A surface that mixes exposed hydrophobic side chains with polar and charged groups poses a double problem: a binder must cover the former without depriving the latter of hydrogen-bond partners. The site examined here, formed mostly by strands and loops of a TfoX N-terminal domain-containing protein from Limisphaerales, was of this kind, and the binder was a nanobody (VHH). All structures were predicted, and every binding outcome was computed from their interfaces rather than measured.

Target sequence: MADGSFSQFVREQLDGLPGIAFRRMFGGEGLYLGETFFGILHRGRLYFKTDAASRPDYEAAGMGPFQPNARQCLPAYREVPAAVLEDAAQLSTWAMRAAQCHPQSKAKRSARRRPRR

Starting nanobody: QVQLVESGGGLVQVGGSLRLSCVVSGSVFNIDLMGWYRQAPGKRREMVADILGEGFISYAGSVKGRFTISRDNAKKTSYLQMNNVKPEDTGVYYCRLGNMMRYWGQGTQVTVSS

The predicted pose of the binder on its target:
Amino acid sequence: MADGSFSQFVREQLDGLPGIAFRRMFGGEGLYLGETFFGILHRGRLYFKTDAASRPDYEAAGMGPFQPNARQCLPAYREVPAAVLEDAAQLSTWAMRAAQCHPQSKAKRSARRRPRR
Amino acid sequence: QVQLVESGGGLVQVGGSLRLSCVVSGSVFNIDLMGWYRQAPGKRREMVADILGEGFISYAGSVKGRFTISRDNAKKTSYLQMNNVKPEDTGVYYCRLGNMMRYWGQGTQVTVSS
């Protein structure tokens, strides 16, 4: 379940993004742009979908693969860096990029067939 | 053109098992998130289970340990294995796609009898 004050902060930061929607799931919230699921609010943290083009920016900020517990792993999702979270324009840019990611099956993304996005 | 077809419902005795399936048809690409909801008579629909990709799963507390969600991405199919069913599990079970927030299937009835 998303922290109420953190969830409200994220909603305010993304308020200017057309088509943004939040849905309860996974004990937190799923984030959509239009009909595309792109992010997860979970236990006071925000994670966005990534691909080979966007992942280096997360890695440069020290954001490793999302692993919410020992039994579940979402390697294509990465925590949004605090500096990005705190800048609404940058957060919206990263959200739009996350919604444009073209994921393969997460189990099939080794070797990366989509080097350019 | 997206269709969700739930199946596998029916009458089951308390303590028994059922396996529900949801087949997605139509031009749906990049199905990341699939889920199951249920609606008992006189109640709102409630979440039962969600699965993101092949590994991120959550359950309603009332079904944890008894129900298992799984999926076969090649077949665009989600499964809900219901074990040790209880009378409160009675209701219409719906699947849902996270990519299509407004889409529900037609539902499949599960009736738990003593």

Residues were numbered sequentially along each chain, not by an antibody scheme. All mutations were in the binder, and each mutant was compared with the parent, the best design up to that point.

## Mutant 1: Phe56→Leu

Phe56, in CDR2, lay against target Phe26, His42, Phe66 and Pro68. When Phe56→Leu was introduced, predicted binding improved, and this mutant became the parent. Leucine kept all these contacts except His42, while binder Arg102 gained one with target Glu35. The smaller, branched side chain may have fitted this hydrophobic patch more comfortably.

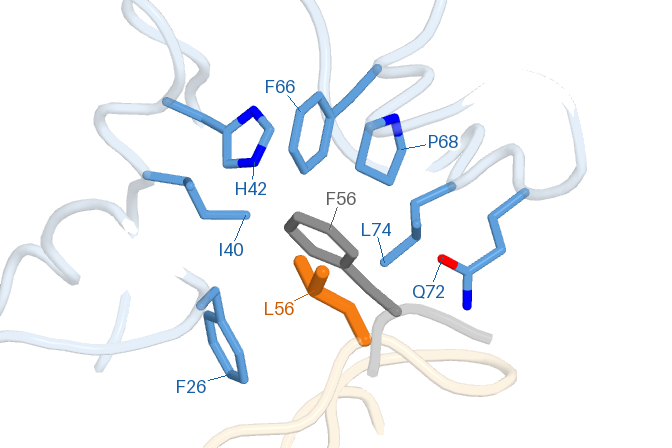
Phe56→Leu near target Phe26, His42, Phe66 and Pro68, with the old side chain in gray, the new one in orange and target residues in blue. Each close-up shows one of several predicted models, with close polar atoms joined by dashes; the text follows the consensus of the predictions, so the two can differ.

## Mutant 2: Phe29→Ser

Phe29, in CDR1, rested on target Pro103. With Phe29→Ser, the binder was predicted to rank alongside the parent, which was retained. Serine only grazed target Arg109, and binder Met101 lost contact with target Tyr32. The ring apparently contributed little at this stage.

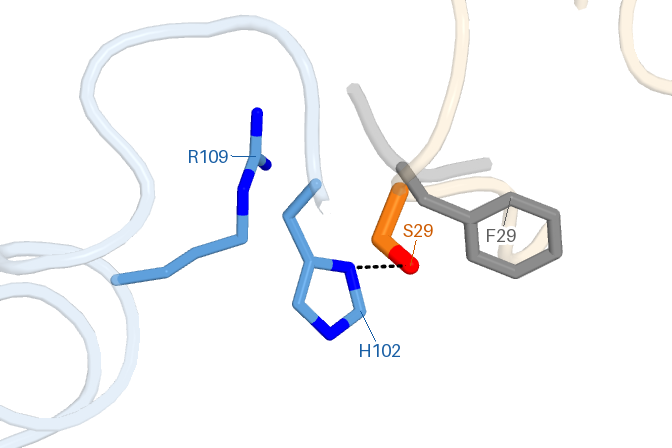
Phe29→Ser with target His102 and Arg109, the old binder superimposed on the new pose.

## Mutant 3: Leu52→Tyr, Gly55→Asp, Leu56→His

In CDR2, Leu52 contacted target Phe26, Phe37, Ile40, Leu74 and Tyr77, the Gly55 backbone hydrogen-bonded to target Gln72, and Leu56 covered its hydrophobic patch. Carrying all three mutations, the binder was predicted to bind far less readily, and they were discarded. No reliable complex emerged. Polar rings may have suited the two leucine sites poorly, but no mutation was isolated.

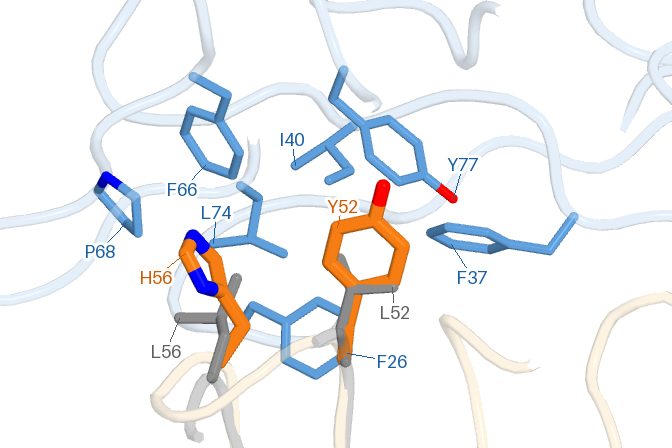
Leu52→Tyr and Leu56→His superimposed on the earlier pose, near target Phe26, Phe37, Phe66 and Tyr77.

## Mutant 4: Ser58→Asp

Ser58, in CDR2, touched target Met25 and Phe26. Introducing Ser58→Asp left predicted binding essentially unchanged, and the parent was kept. Aspartate stayed against Phe26 and hydrogen-bonded to its backbone but lost Met25. The cost of desolvating a carboxylate may have offset the new bond.

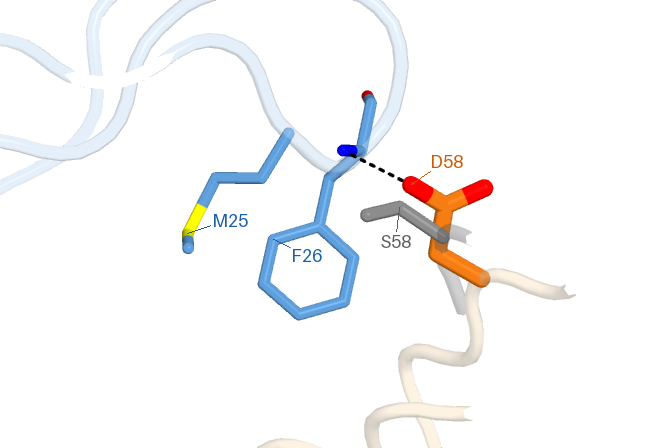
Ser58→Asp beside target Met25 and Phe26.

## Mutant 5: Phe29→Ile, Leu56→Gln, Ile57→Leu

Phe29 contacted target Pro103, Leu56 met target Phe26, Phe66 and Pro68, and Ile57 brushed target Phe26. With these mutations, the binder ranked far below the parent in predicted binding and was set aside. It could not be placed on the target with confidence. Since position 29 had tolerated serine, a polar amide at 56 was the likelier cause, though the other changes could not be excluded.

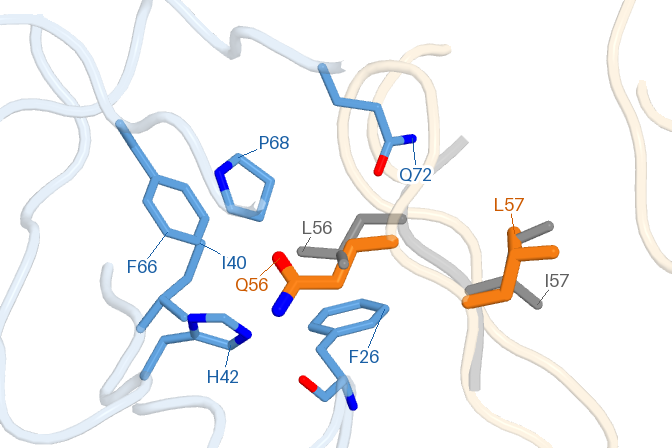
Leu56→Gln and Ile57→Leu superimposed on the earlier pose, near target Phe26, Ile40 and Phe66.

## Mutant 6: Val28→Ala

Val28, in CDR1, made no persistent contact with the target. Bearing Val28→Ala, the binder was expected to bind as before, and the parent stood. Alanine made no steady contact either, consistent with a position outside the interface.

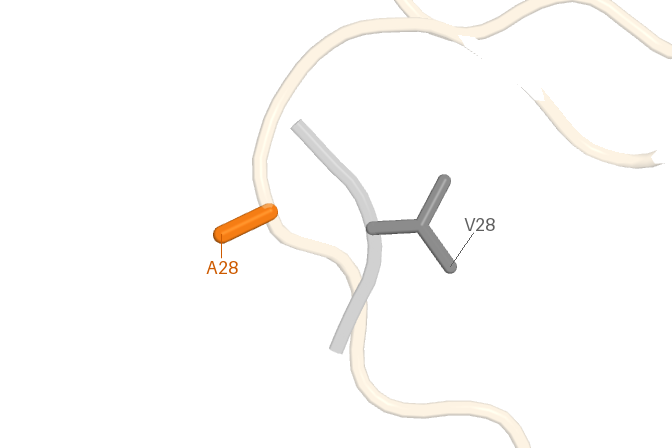
Val28→Ala, the old binder superimposed on the new pose, with no target residue close enough to draw.

## Mutant 7: Gly53→Ser, Gly55→Ser, Arg102→Ala

Gly53 grazed target Leu74, the Gly55 backbone bonded to target Gln72, and Arg102, in CDR3, formed a salt bridge with target Glu35. When the three mutations were introduced, predicted binding improved, and all were carried forward. Both serines hydrogen-bonded to Gln72, and Ser55 also reached target Asn69 while keeping its backbone bond. Binder Phe29 gained a backbone hydrogen bond with target Pro103, which binder Met100 now touched as well. The salt bridge was lost, as were the contacts of binder Tyr37 and Met101 with target Arg23 and Tyr32, respectively. Small hydroxyls plausibly suited the amides of this target loop, although credit could not be divided among the mutations.

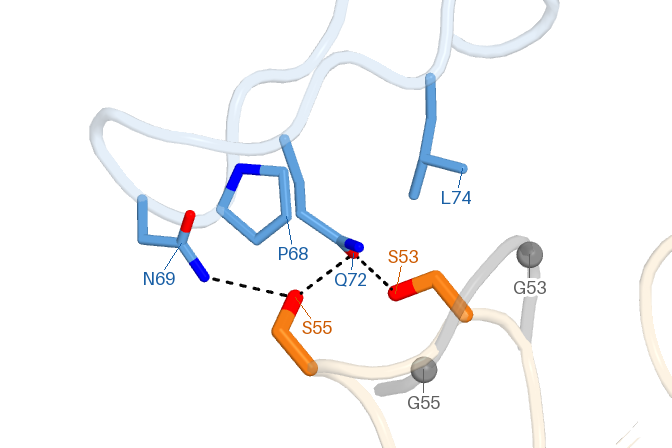
Gly53→Ser and Gly55→Ser near target Asn69, Gln72 and Leu74, the old binder superimposed on the new pose.

## Mutant 8: Ser27→Thr, Leu33→Phe, Ile57→Met

In CDR1, Ser27 skimmed target Pro103 and Gln104, and Leu33 sat against target Met25, Phe26 and Phe37; Ile57 lightly touched target Phe26. With these mutations, the binder was predicted to rank far below the parent and was dropped. Its position on the target was uncertain. Leu33 had been the most engaged of the three, so crowding by phenylalanine was a possible, unproven explanation.

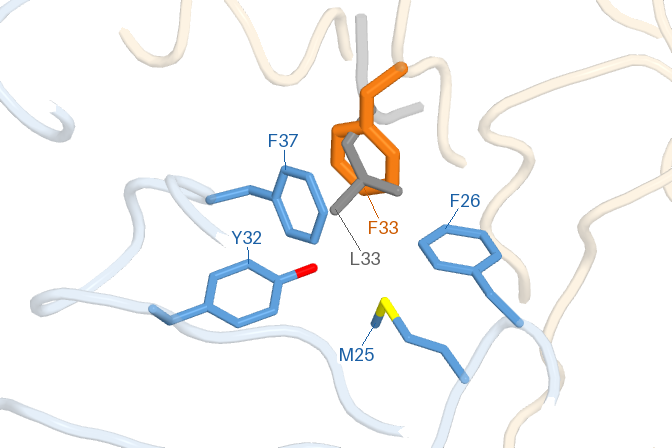
Leu33→Phe among target Met25, Phe26, Tyr32 and Phe37.

## Mutant 9: Leu52→Tyr, Ile57→Leu, Asn99→Phe

Leu52 contacted target Phe26, Ile40 and Leu74, Ile57 bordered target Phe26, and Asn99, in CDR3, lay against target Phe37. The triple mutant was predicted to bind far less readily and was not kept. No dependable binding geometry was found. Either new ring may have been too bulky, but Tyr52 and Leu57 had each appeared in an earlier unfavorable combination, so the cause remained open.

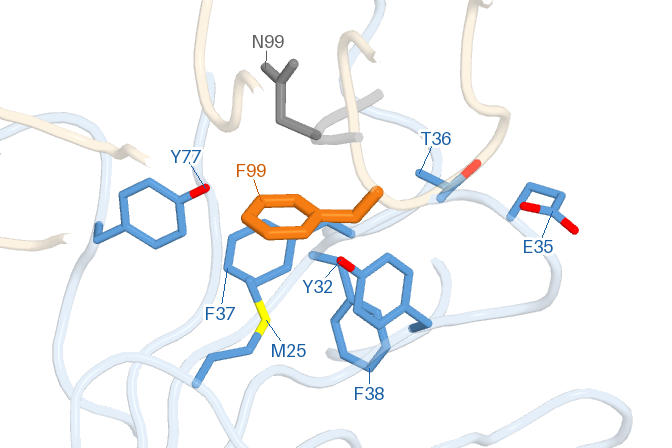
Asn99→Phe superimposed on the earlier pose, near target Tyr32, Thr36 and Phe37.

## Mutant 10: Asp32→Arg, Ser55→Asn, Leu56→Trp

Asp32, in CDR1, formed a salt bridge with target Lys49 and a hydrogen bond with target Tyr77. Ser55 bonded to target Asn69 and Gln72, and Leu56 occupied its usual patch. When these mutations were introduced, predicted binding was greatly weakened, and the parent was retained. The complex could not be modelled reliably. Charge reversal opposite Lys49, an oversized indole at 56 or disruption of the serine's bonds could each have contributed.

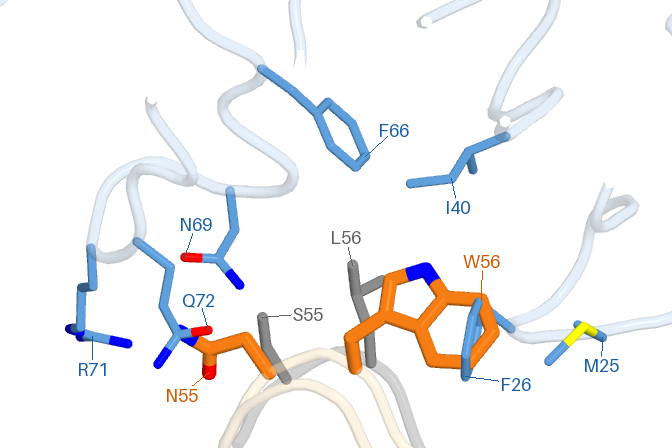
Leu56→Trp and Ser55→Asn superimposed on the earlier pose, near target Phe26, Phe66, Asn69 and Gln72.

## Mutant 11: Met100→Ser

Met100, in CDR3, leaned on target His102 and Pro103. With Met100→Ser, the binder was predicted to rank level with the parent and did not replace it. Serine only brushed target Thr36. Elsewhere, binder Tyr37 and Asp50 made a hydrogen bond and a salt bridge, respectively, with target Arg23, and binder Arg96 bonded to the backbone of target Glu35. These gains may have balanced the lost packing.

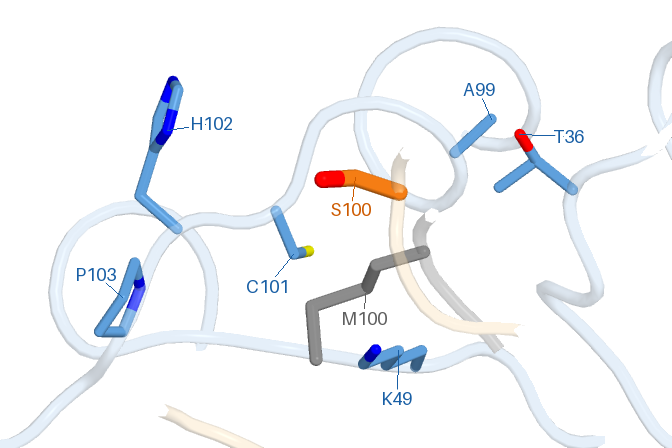
Met100→Ser near target Thr36, His102 and Pro103.

## Mutant 12: Met101→Pro

Met101, in CDR3, made only marginal contact with target Thr36. Carrying Met101→Pro, the binder was predicted to bind more readily and became the parent. Proline settled against target Glu35 and Thr36. Its compact ring probably fitted closer to this surface and may also have restrained the loop in a useful conformation.

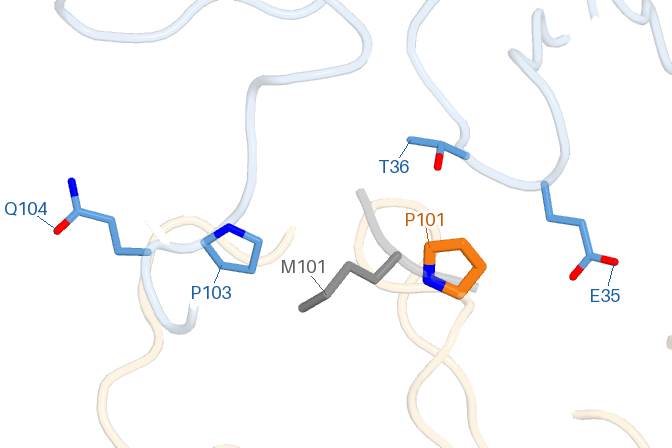
Met101→Pro beside target Glu35 and Thr36.

## Mutant 13: Phe29→Arg, Glu54→Ile, Ser55→Val

Phe29 touched target Gln104 and shared a backbone hydrogen bond with target Pro103. Glu54 grazed target Gln72, and Ser55 bonded to target Asn69 and Gln72. When the three mutations were introduced, predicted binding weakened, and none was kept. Arg29 made only slight contact with Pro103, while Ile54 and Val55 lay against Gln72, the valine also reaching target Pro68. Nonpolar contact apparently failed to replace the hydrogen bonds, though the losses at 29 and 55 could not be separated.

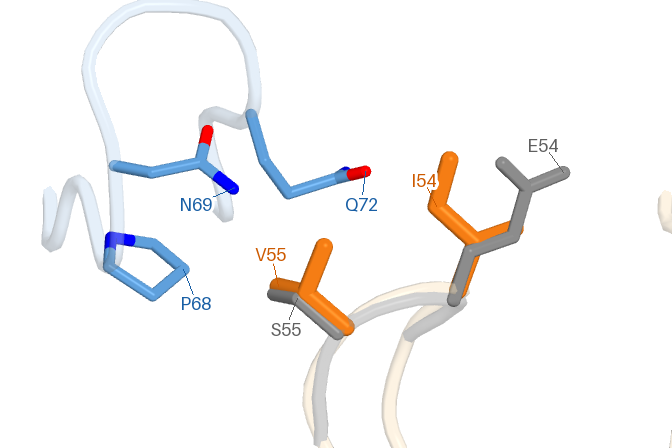
Glu54→Ile and Ser55→Val near target Pro68, Asn69 and Gln72.

## Mutant 14: Tyr103→His

Tyr103, at the end of CDR3, skimmed target Ser105 and Lys106. With Tyr103→His, the binder was expected to rank alongside the parent, which stayed in place. Histidine made no lasting contact, suggesting that this edge of the interface mattered little.

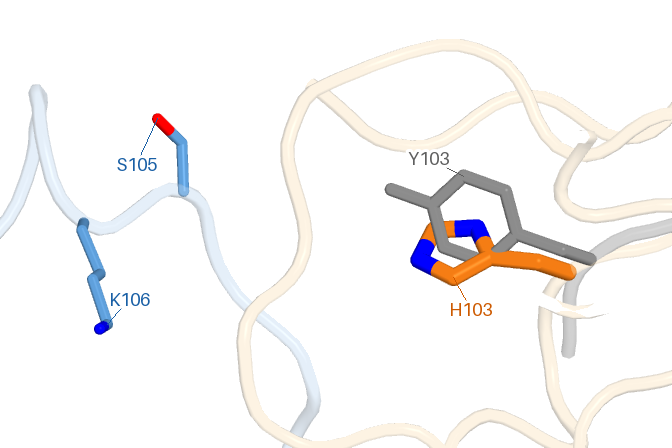
Tyr103→His near target Ser105 and Lys106.

## Mutant 15: Ser58→Asp, Gly98→Asn, Met100→Ser

Ser58 touched target Phe26 and bonded to its backbone. In CDR3, Gly98 shared a backbone hydrogen bond with target Phe37, and Met100 rested on target Pro103. With all three mutations, the binder was predicted to bind more readily and became the parent.

Asn98 lay against Phe37 and hydrogen-bonded to its backbone, Asp58 contacted target Met25 and Phe26, and Ser100 made only light contacts. Binder Arg96 exchanged a salt bridge with target Glu35 for a bond to its backbone, and the binder Asn99 backbone bonded to target Thr36. Binder Leu33 and Pro101 lost contact with Met25 and Glu35, respectively. Because Asp58 and Ser100 had each been neutral in earlier parents, Asn98 was a plausible source of the gain, but it was never tested alone.

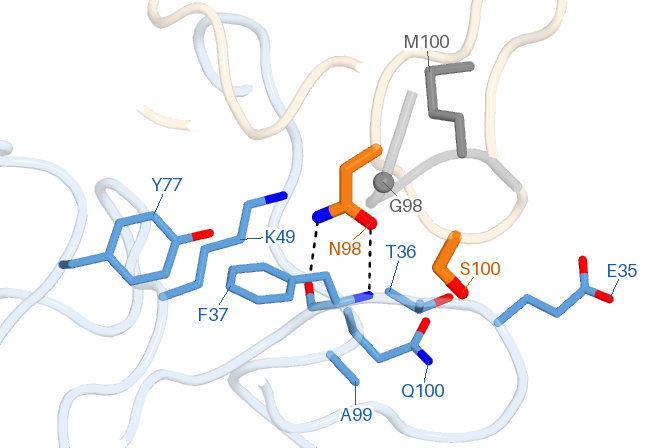
Gly98→Asn and Met100→Ser near target Glu35, Thr36 and Phe37.

## Mutant 16: Leu56→Lys

Leu56 still contacted target Phe26, Phe66 and Pro68. When Leu56→Lys was introduced, predicted binding fell sharply, and leucine was retained. No trustworthy pose was obtained. Burying a charge against these nonpolar rings was probably too costly.

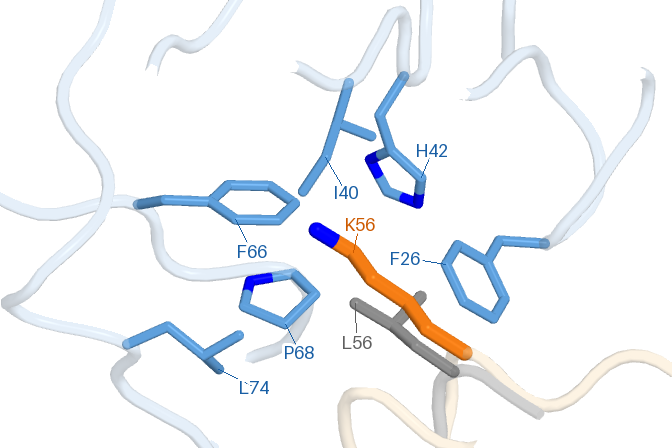
Leu56→Lys superimposed on the earlier pose, near target Phe26, Phe66 and Pro68.

## Mutant 17: Leu56→Phe

Leu56→Phe restored the starting residue at the patch formed by target Phe26, Phe66 and Pro68. With this mutation, the binder was predicted to rank far below the parent, which was kept. Phenylalanine preserved these contacts and added target Leu74, and binder Ala102 met target Glu35. The contacts therefore did not explain the loss, although it agreed with the preference for leucine in mutant 1.

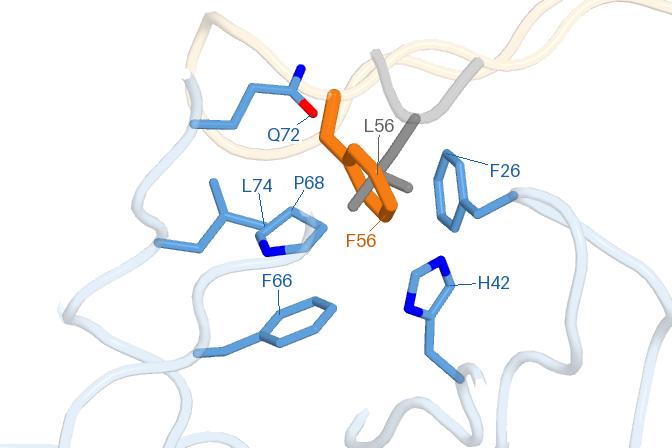
Leu56→Phe near target Phe26, Phe66, Pro68 and Leu74.

## The resulting design and the demands of the site

Mutant 15 was the best design overall, with a confidently modelled interface and predicted binding far above that of the starting nanobody. It carried Gly53→Ser, Gly55→Ser, Phe56→Leu, Ser58→Asp, Gly98→Asn, Met100→Ser, Met101→Pro and Arg102→Ala.

Final nanobody: QVQLVESGGGLVQVGGSLRLSCVVSGSVFNIDLMGWYRQAPGKRREMVADILSESLIDYAGSVKGRFTISRDNAKKTSYLQMNNVKPEDTGVYYCRLNNSPAYWGQGTQVTVSS

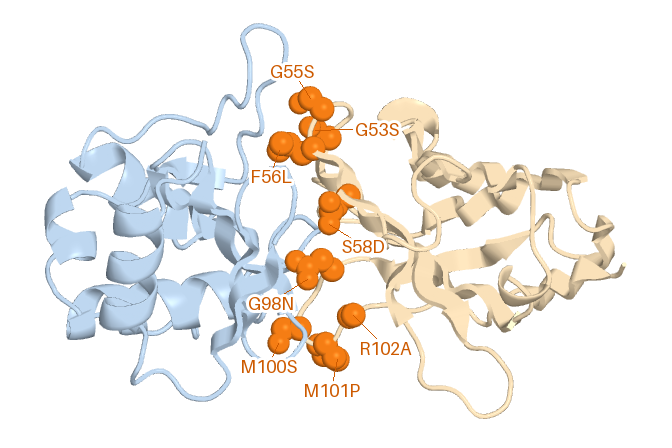
The final complex, with the target in pale blue, the binder in pale orange and side chains that differ from the start as orange spheres.

The predictions favored medium-sized aliphatic side chains around target Phe26. Binder Leu33 and Leu52 covered it together with target Phe37, and Leu56 covered it together with target Phe66 and Pro68. The evidence was clearest at 56, where leucine outranked both phenylalanine and lysine in single mutants.

Around this core, the favored design supplied matched polar partners: small hydroxyls at 53 and 55 for target Asn69 and Gln72, a carboxylate at 32 for target Lys49 and Tyr77, and another at 50 for target Arg23. In CDR3, Arg96, Asn98 and Asn99 hydrogen-bonded along the target segment from Glu35 to Phe37, and proline was preferred to methionine at 101. Binder positions 28, 29, 58, 100 and 103 each tolerated a single substitution.

The predictions argued most directly against lysine or phenylalanine at 56. On the weaker evidence of combined mutations, they also disfavored other polar or bulky residues there, aromatic rings at 33, 52 and 99, a positive charge at 32, and loss of the hydroxyl at 55.